# Design review of a minibinder for ribosomal protein bS18

An exposed glutamine sits on a helix at the heart of this site, with leucines and tyrosines beside it and basic side chains farther out. It belongs to the target, the bacterial small ribosomal subunit protein bS18. All structures and binding effects here are model predictions, not experimental findings.

Target sequence: MVVRAPKKKVCMYCEQKREPDYKNYEELRNFLTERGRIKDRKQTGLCAKHQRRLAVQIKRARQLGLLPYVVY

Starting binder sequence: GRWREVAREQRRIQREYLRRLRESEDPREKRAIIEDYLDKASLLFDELEEAIEAADSEEEADRILREYDEGSADYPGEIDEFRRLVRRVLQ

The 91-residue binder lays helix 2 across target Gln63 and Leu64. Helix 3 meets target Arg35, Arg37 and the tail from Tyr69 to Tyr72, while helix 4 covers target Leu64 to Leu66, Tyr22 and Lys23. Each mutant is made from the incumbent, the best binder so far, and mutations always refer to the binder.

## The arginine loop and helix 2

The first mutation, Glu58 to Ser, replaces a helix 3 residue that forms salt bridges with target Arg35 and Arg37. It is predicted to weaken binding. Serine only grazes Arg35, and the lost charge pairing probably outweighs a new bridge from binder Asp46 to target Lys59.

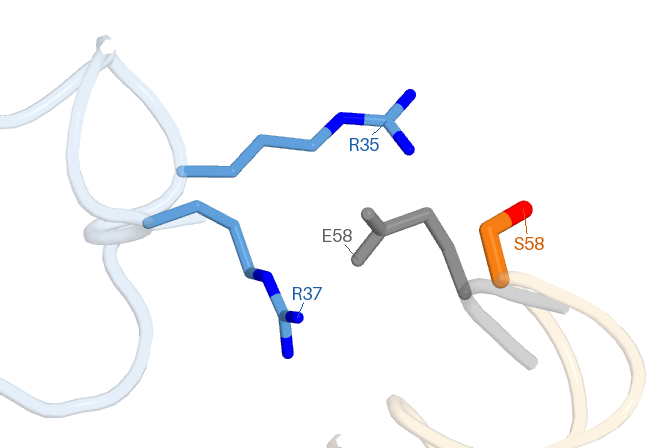
Glu58 to Ser is shown with the old side chain gray, the new one orange, and target Arg35 and Arg37 blue. These views use one predicted model apiece and draw its polar contacts as dashes; the description keeps to bonds found in a majority of the models.

Tyr37 to Leu changes a helix 2 residue that hydrogen bonds to the backbone of target Gln63 and rests against target Leu64. The mutant underperforms in silico. Leucine makes no lasting contact, the binder shifts, and contacts elsewhere fall away, suggesting that tyrosine's reach and hydroxyl help seat the helix.

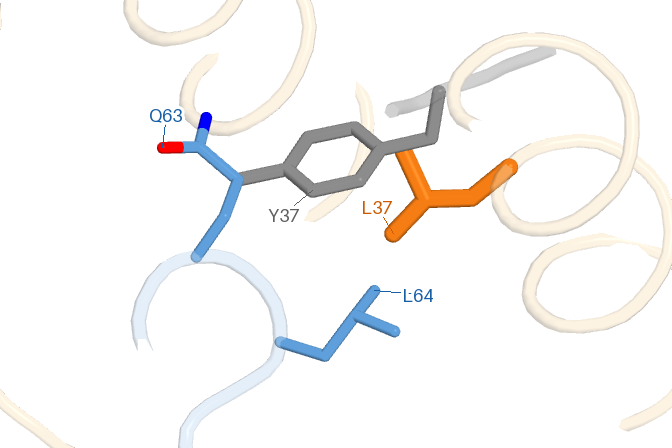
Tyr37 to Leu appears beside target Gln63 and Leu64.

The next mutant combines Glu35 to Arg, Leu48 to Phe and Glu58 to Ala. The original residues respectively brush target Tyr22, lie against target Tyr69 and pair with the loop arginines. The combination is predicted to destabilize the complex. No replacement holds a contact, and the shifted binder loses helix 3 packing on the target's tail. Removing the acid at 58 plausibly contributes, as with serine.

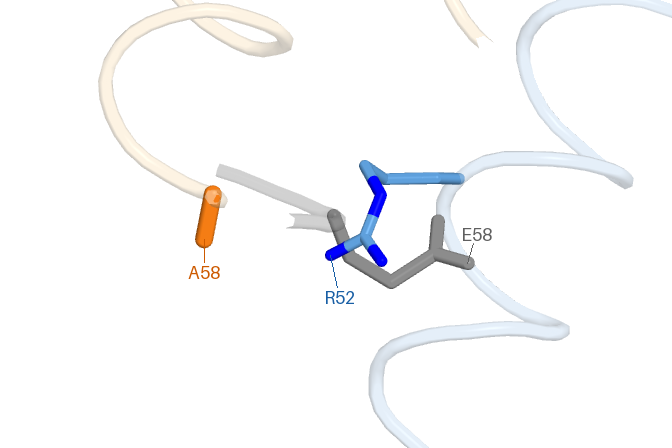
Glu58 to Ala is drawn with target Arg52, the old binder overlaid on the new pose.

Ser42 to Gly removes a helix 2 side chain that only skims target Gln63. Predicted binding weakens sharply. Glycine lies at the edge of contact with target Arg60, and binder Glu49 stops packing against target Lys59. These small changes do not explain so large a loss.

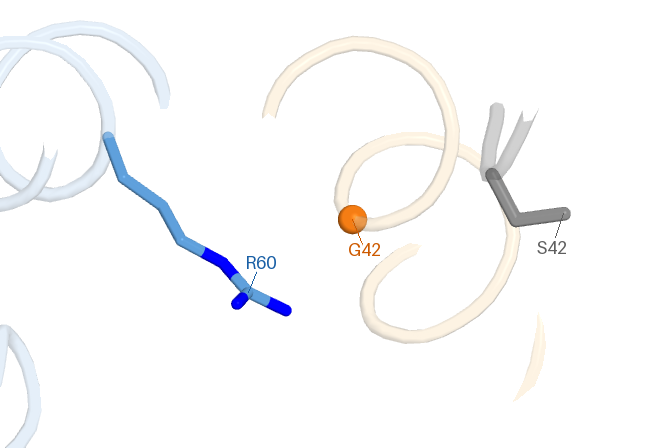
Ser42 to Gly is drawn with target Arg60, the old binder overlaid on the new pose.

## The leucine patch and central glutamine

Val86 to Ile enlarges a helix 4 residue nestled against target Leu64 and Leu66. This mutant badly underperforms in silico. It yields no reliable bound arrangement, so crowding by the extra carbon is only a possibility.

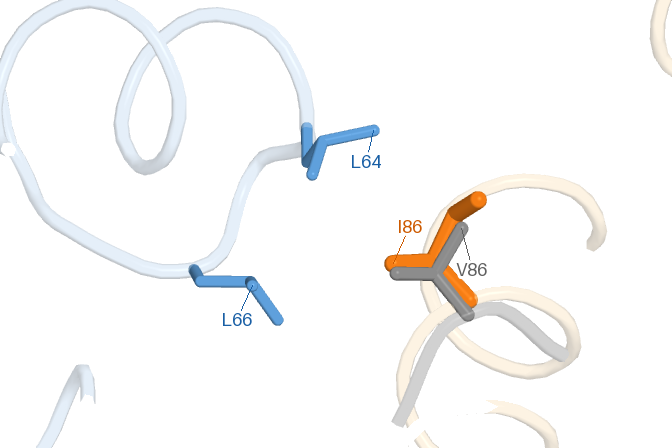
Val86 to Ile is shown with target Leu64 and Leu66.

Ala41 to Ser adds a hydroxyl where helix 2 just reaches target Gln63. The mutation is predicted to strengthen binding, and this mutant becomes the incumbent. Serine hydrogen bonds to Gln63, while binder Asp46 gains a salt bridge to target Lys59. A likely benefit is that the glutamine gets a polar partner with little added bulk.

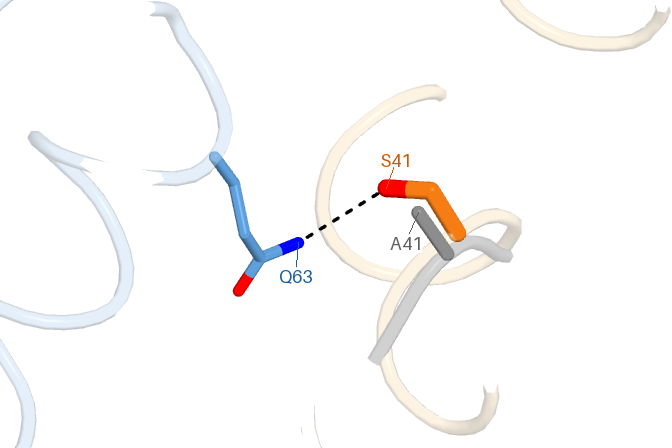
Ala41 to Ser appears beside target Gln63.

## The central helix and its flanks

With Ser41 carried forward, a mutant combines Leu38 to Phe, Asp62 to Glu and Leu90 to Phe. Leu38 sits among target Tyr22, Arg60, Gln63 and Leu64; Asp62 pairs with target Arg35 and touches Tyr72; Leu90 covers target Tyr22 and Lys23. Together the mutations are predicted to destabilize the complex greatly. Both phenylalanines keep the same partners, but Glu62 loses the salt bridge, and binder Glu58 and Val86 release target Arg37 and Leu66, respectively. Added bulk may disturb the surrounding fit.

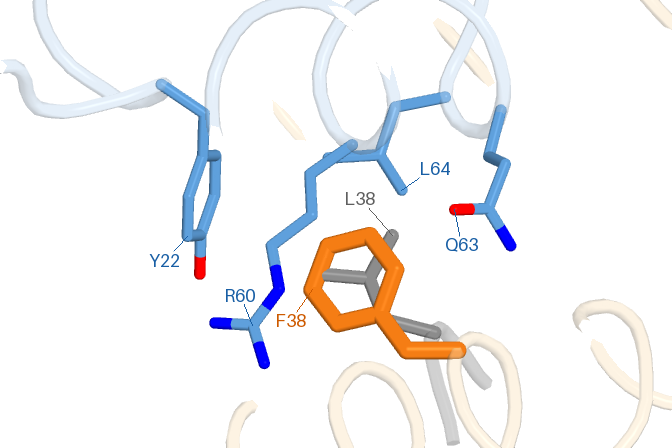
Leu38 to Phe is shown among target Tyr22, Arg60, Gln63 and Leu64.

Phe45 to Leu, Ala61 to Glu and Leu90 to Lys come together. Phe45 lies against target Gln63 and Tyr69, Ala61 grazes target Arg37, and Leu90 covers target Tyr22 and Lys23. Binding is predicted to weaken markedly. Glu61 gains a bridge to Arg37, but Leu45 leaves Tyr69 and Lys90 has no stable partner. Binder Leu48 also leaves Tyr69, and binder Glu49 loses its bridge to target Arg62. One new charge pair apparently cannot offset these losses.

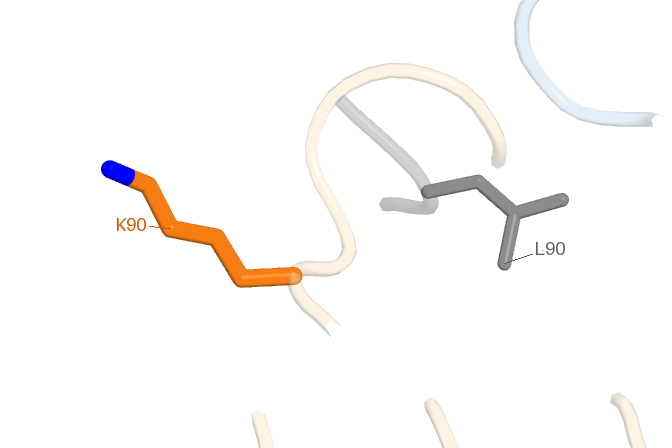
Leu90 to Lys is shown with the old binder overlaid on the new pose and no target residue close enough to draw.

Leu38 to Tyr, Ser41 to Gln and Ser42 to Trp all enlarge helix 2. In the incumbent, Leu38 occupies its pocket beside target Tyr22, while the serines hydrogen bond to target Gln63 and Lys59, respectively. The mutant underperforms by a wide margin in silico. No trustworthy pose emerges, though overfilling this closely packed face is a reasonable guess.

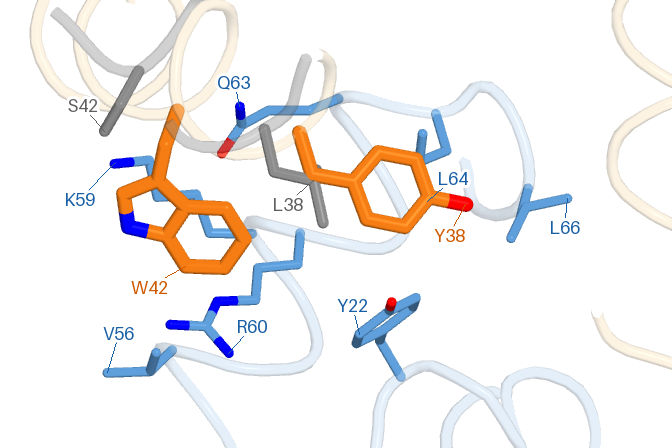
Leu38 to Tyr and Ser42 to Trp are overlaid on the earlier pose, with target Tyr22, Val56, Lys59, Arg60, Gln63, Leu64 and Leu66.

## The charged rim and tyrosine contacts

Glu35 to Asp shortens a residue that packs and hydrogen bonds with target Tyr22, while Glu58 to Lys and Ala61 to Met alter a salt bridge and a glancing contact with target Arg37. The set is predicted to destabilize the complex. Asp35 retains only the hydrogen bond, Lys58 rests on target Tyr72, and Met61 makes marginal contacts. Reversing a charge beside arginines is a plausible cost, though it is not isolated here.

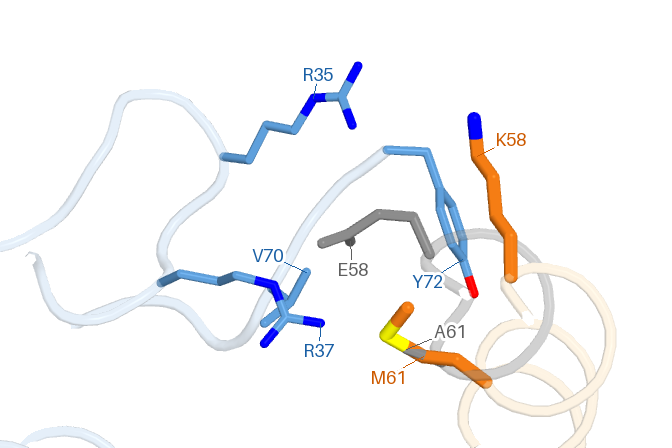
Glu58 to Lys and Ala61 to Met appear with target Arg35, Arg37, Val70 and Tyr72.

Another mutant joins Glu49 to Ser, Phe82 to Met and Leu90 to Lys. Glu49 bridges to target Arg62 and lies along target Lys59 and Tyr69; Phe82 meets target Leu64; Leu90 meets target Tyr22 and Lys23. A large weakening of binding is predicted. Ser49 merely brushes Tyr69, and Lys90 trades Tyr22 for a hydrogen bond to target Asn24. Met82 keeps Leu64, but binder Val86 loses it. Reduced packing and the missing bridge could both matter.

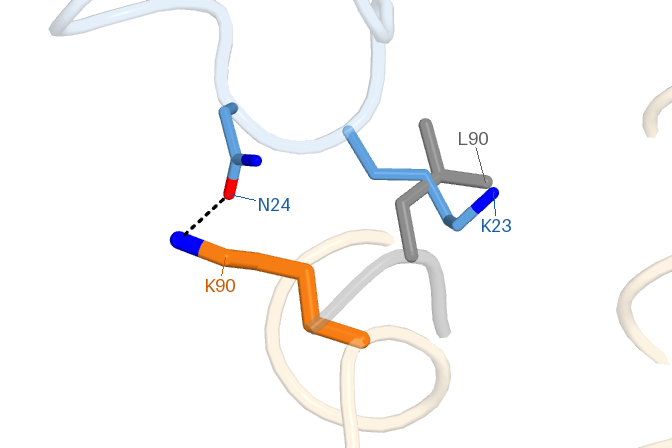
Leu90 to Lys is drawn with target Lys23 and Asn24, the old binder overlaid on the new pose.

Phe45 to Tyr adds a hydroxyl to the ring touching target Gln63 and Tyr69. Predicted binding is essentially unchanged, so the incumbent stays. Tyrosine preserves both contacts, suggesting that the ring does the work.

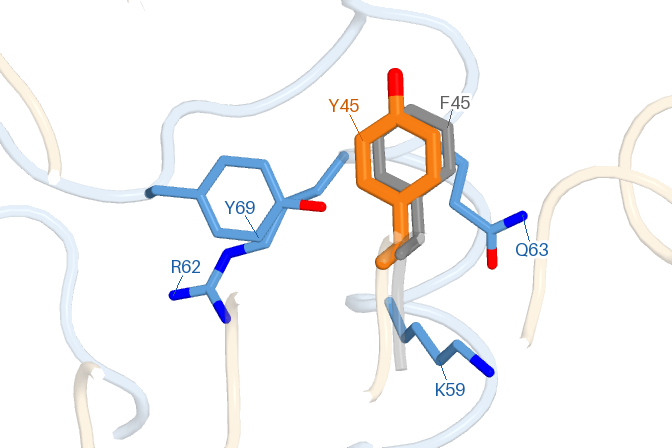
Phe45 to Tyr is shown with target Lys59, Arg62, Gln63 and Tyr69.

Ala61 to Asp, near target Arg37, accompanies Val86 to Leu over the target's leucine patch and Leu90 to Val over target Tyr22 and Lys23. In silico, the mutant underperforms severely. Asp61 bridges to Arg37 as binder Glu58 lets go, Leu86 keeps the patch, and Val90 loses Tyr22. Despite gains elsewhere, including a hydrogen bond from binder Arg87 to target Tyr25, the reshaped helix 4 may fit less well.

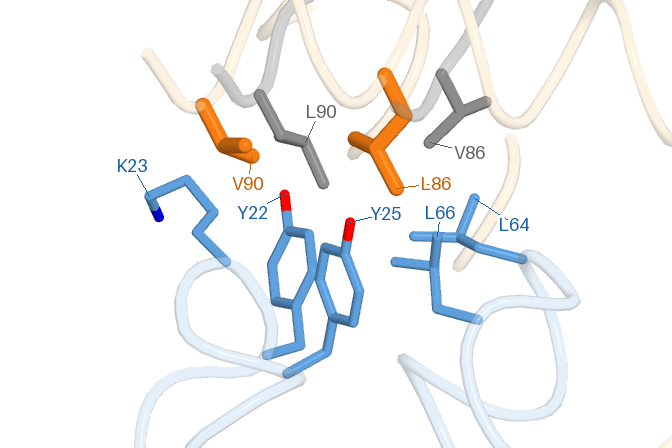
Val86 to Leu and Leu90 to Val appear with target Tyr22, Lys23, Tyr25, Leu64 and Leu66.

## Along helix 2

Ala32 to Arg changes a position with no persistent target contact. The mutant performs about like the incumbent in silico and is not kept. Arginine also finds no partner, and binder Glu35 loses its hydrogen bond to target Tyr22 at little apparent cost.

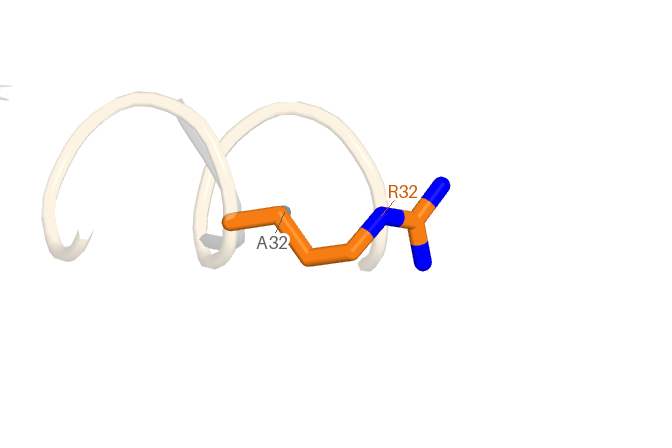
Ala32 to Arg is shown with no target residue near enough to draw.

Leu48 to Trp puts a larger side chain where leucine meets target Tyr69. This is predicted to weaken binding. Tryptophan keeps that contact and helix 3 gains packing on target Tyr72, but binder Tyr37 loses its hydrogen bond, binder Glu58 its bridge, and binder Leu65 its contact with target Val70. The indole probably forces its neighbors to adjust.

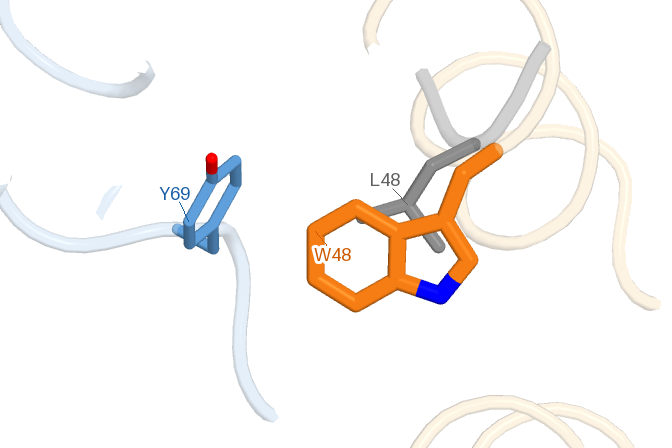
Leu48 to Trp appears beside target Tyr69.

Leu38 to Val shortens the residue enclosed by target Tyr22, Arg60, Gln63 and Leu64. The complex is predicted to be strongly destabilized. Valine only skims Tyr22 and Leu64, the backbone hydrogen bond to Gln63 is gone, and the binder adopts a different pose. Leucine's reach seems necessary to fill this pocket.

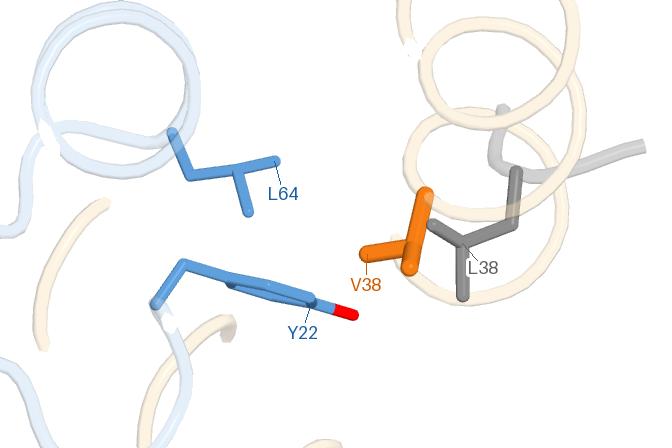
Leu38 to Val is drawn with target Tyr22 and Leu64, the old binder overlaid on the new pose.

Ser42 to Ala, Leu43 to Pro and, in helix 3, Tyr68 to His are made together. Only Ser42 has a steady partner, hydrogen bonding to target Lys59. The combination is predicted to stabilize the complex and becomes the incumbent. Ala42 brushes target Gln63, while Pro43 and His68 make no lasting contact. Binder Glu53 replaces Asp46 in bridging to Lys59, binder Tyr37 gains packing on Gln63, and binder Phe45 leaves target Tyr69. Proline usually disrupts helices and might subtly reshape this one, but no single mutation can be credited.

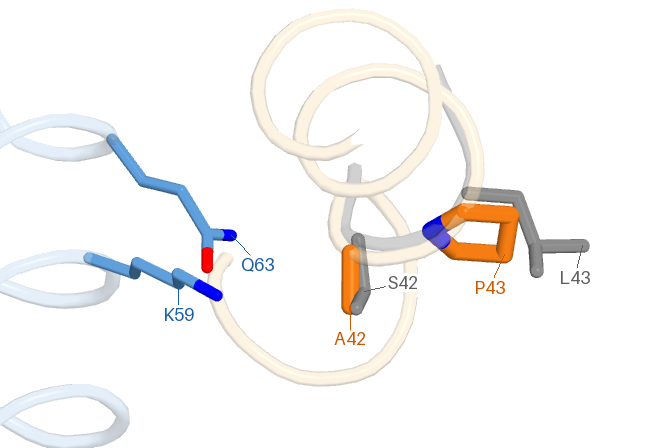
Ser42 to Ala and Leu43 to Pro are shown with target Lys59 and Gln63.

## The whole interface

The best design carries Ser41, Ala42, Pro43 and His68, and it far outperforms the start in silico.

Final binder sequence: GRWREVAREQRRIQREYLRRLRESEDPREKRAIIEDYLDKSAPLFDELEEAIEAADSEEEADRILREHDEGSADYPGEIDEFRRLVRRVLQ

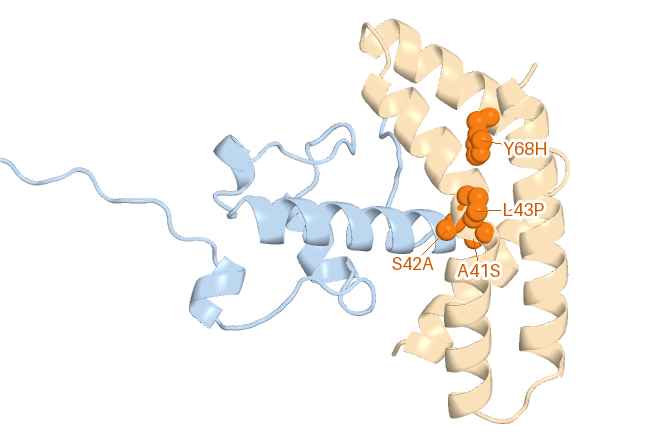
The final complex shows the target pale blue, the binder pale orange, and side chains differing from the start as orange spheres.

The predictions favor a closely fitted center around target Gln63 and Leu64: tyrosine at binder position 37, leucine at 38, a small hydrogen-bonding serine at 41, and alanine or serine at 42. Either phenylalanine or tyrosine serves at 45, and leucine suits 48 against target Tyr69. On helix 4, they favor retaining hydrophobic Val86 and Leu90, although the evidence for 90 comes only from combined mutations.

At the rim, they favor acids facing the target's basic residues, most directly binder Glu58, with less certain support for Glu49 and Asp62. They disfavor removing those charges, shortening the side chains at 37 or 38, placing glycine at 42, and adding bulk at 48, at 86 or across the center of helix 2.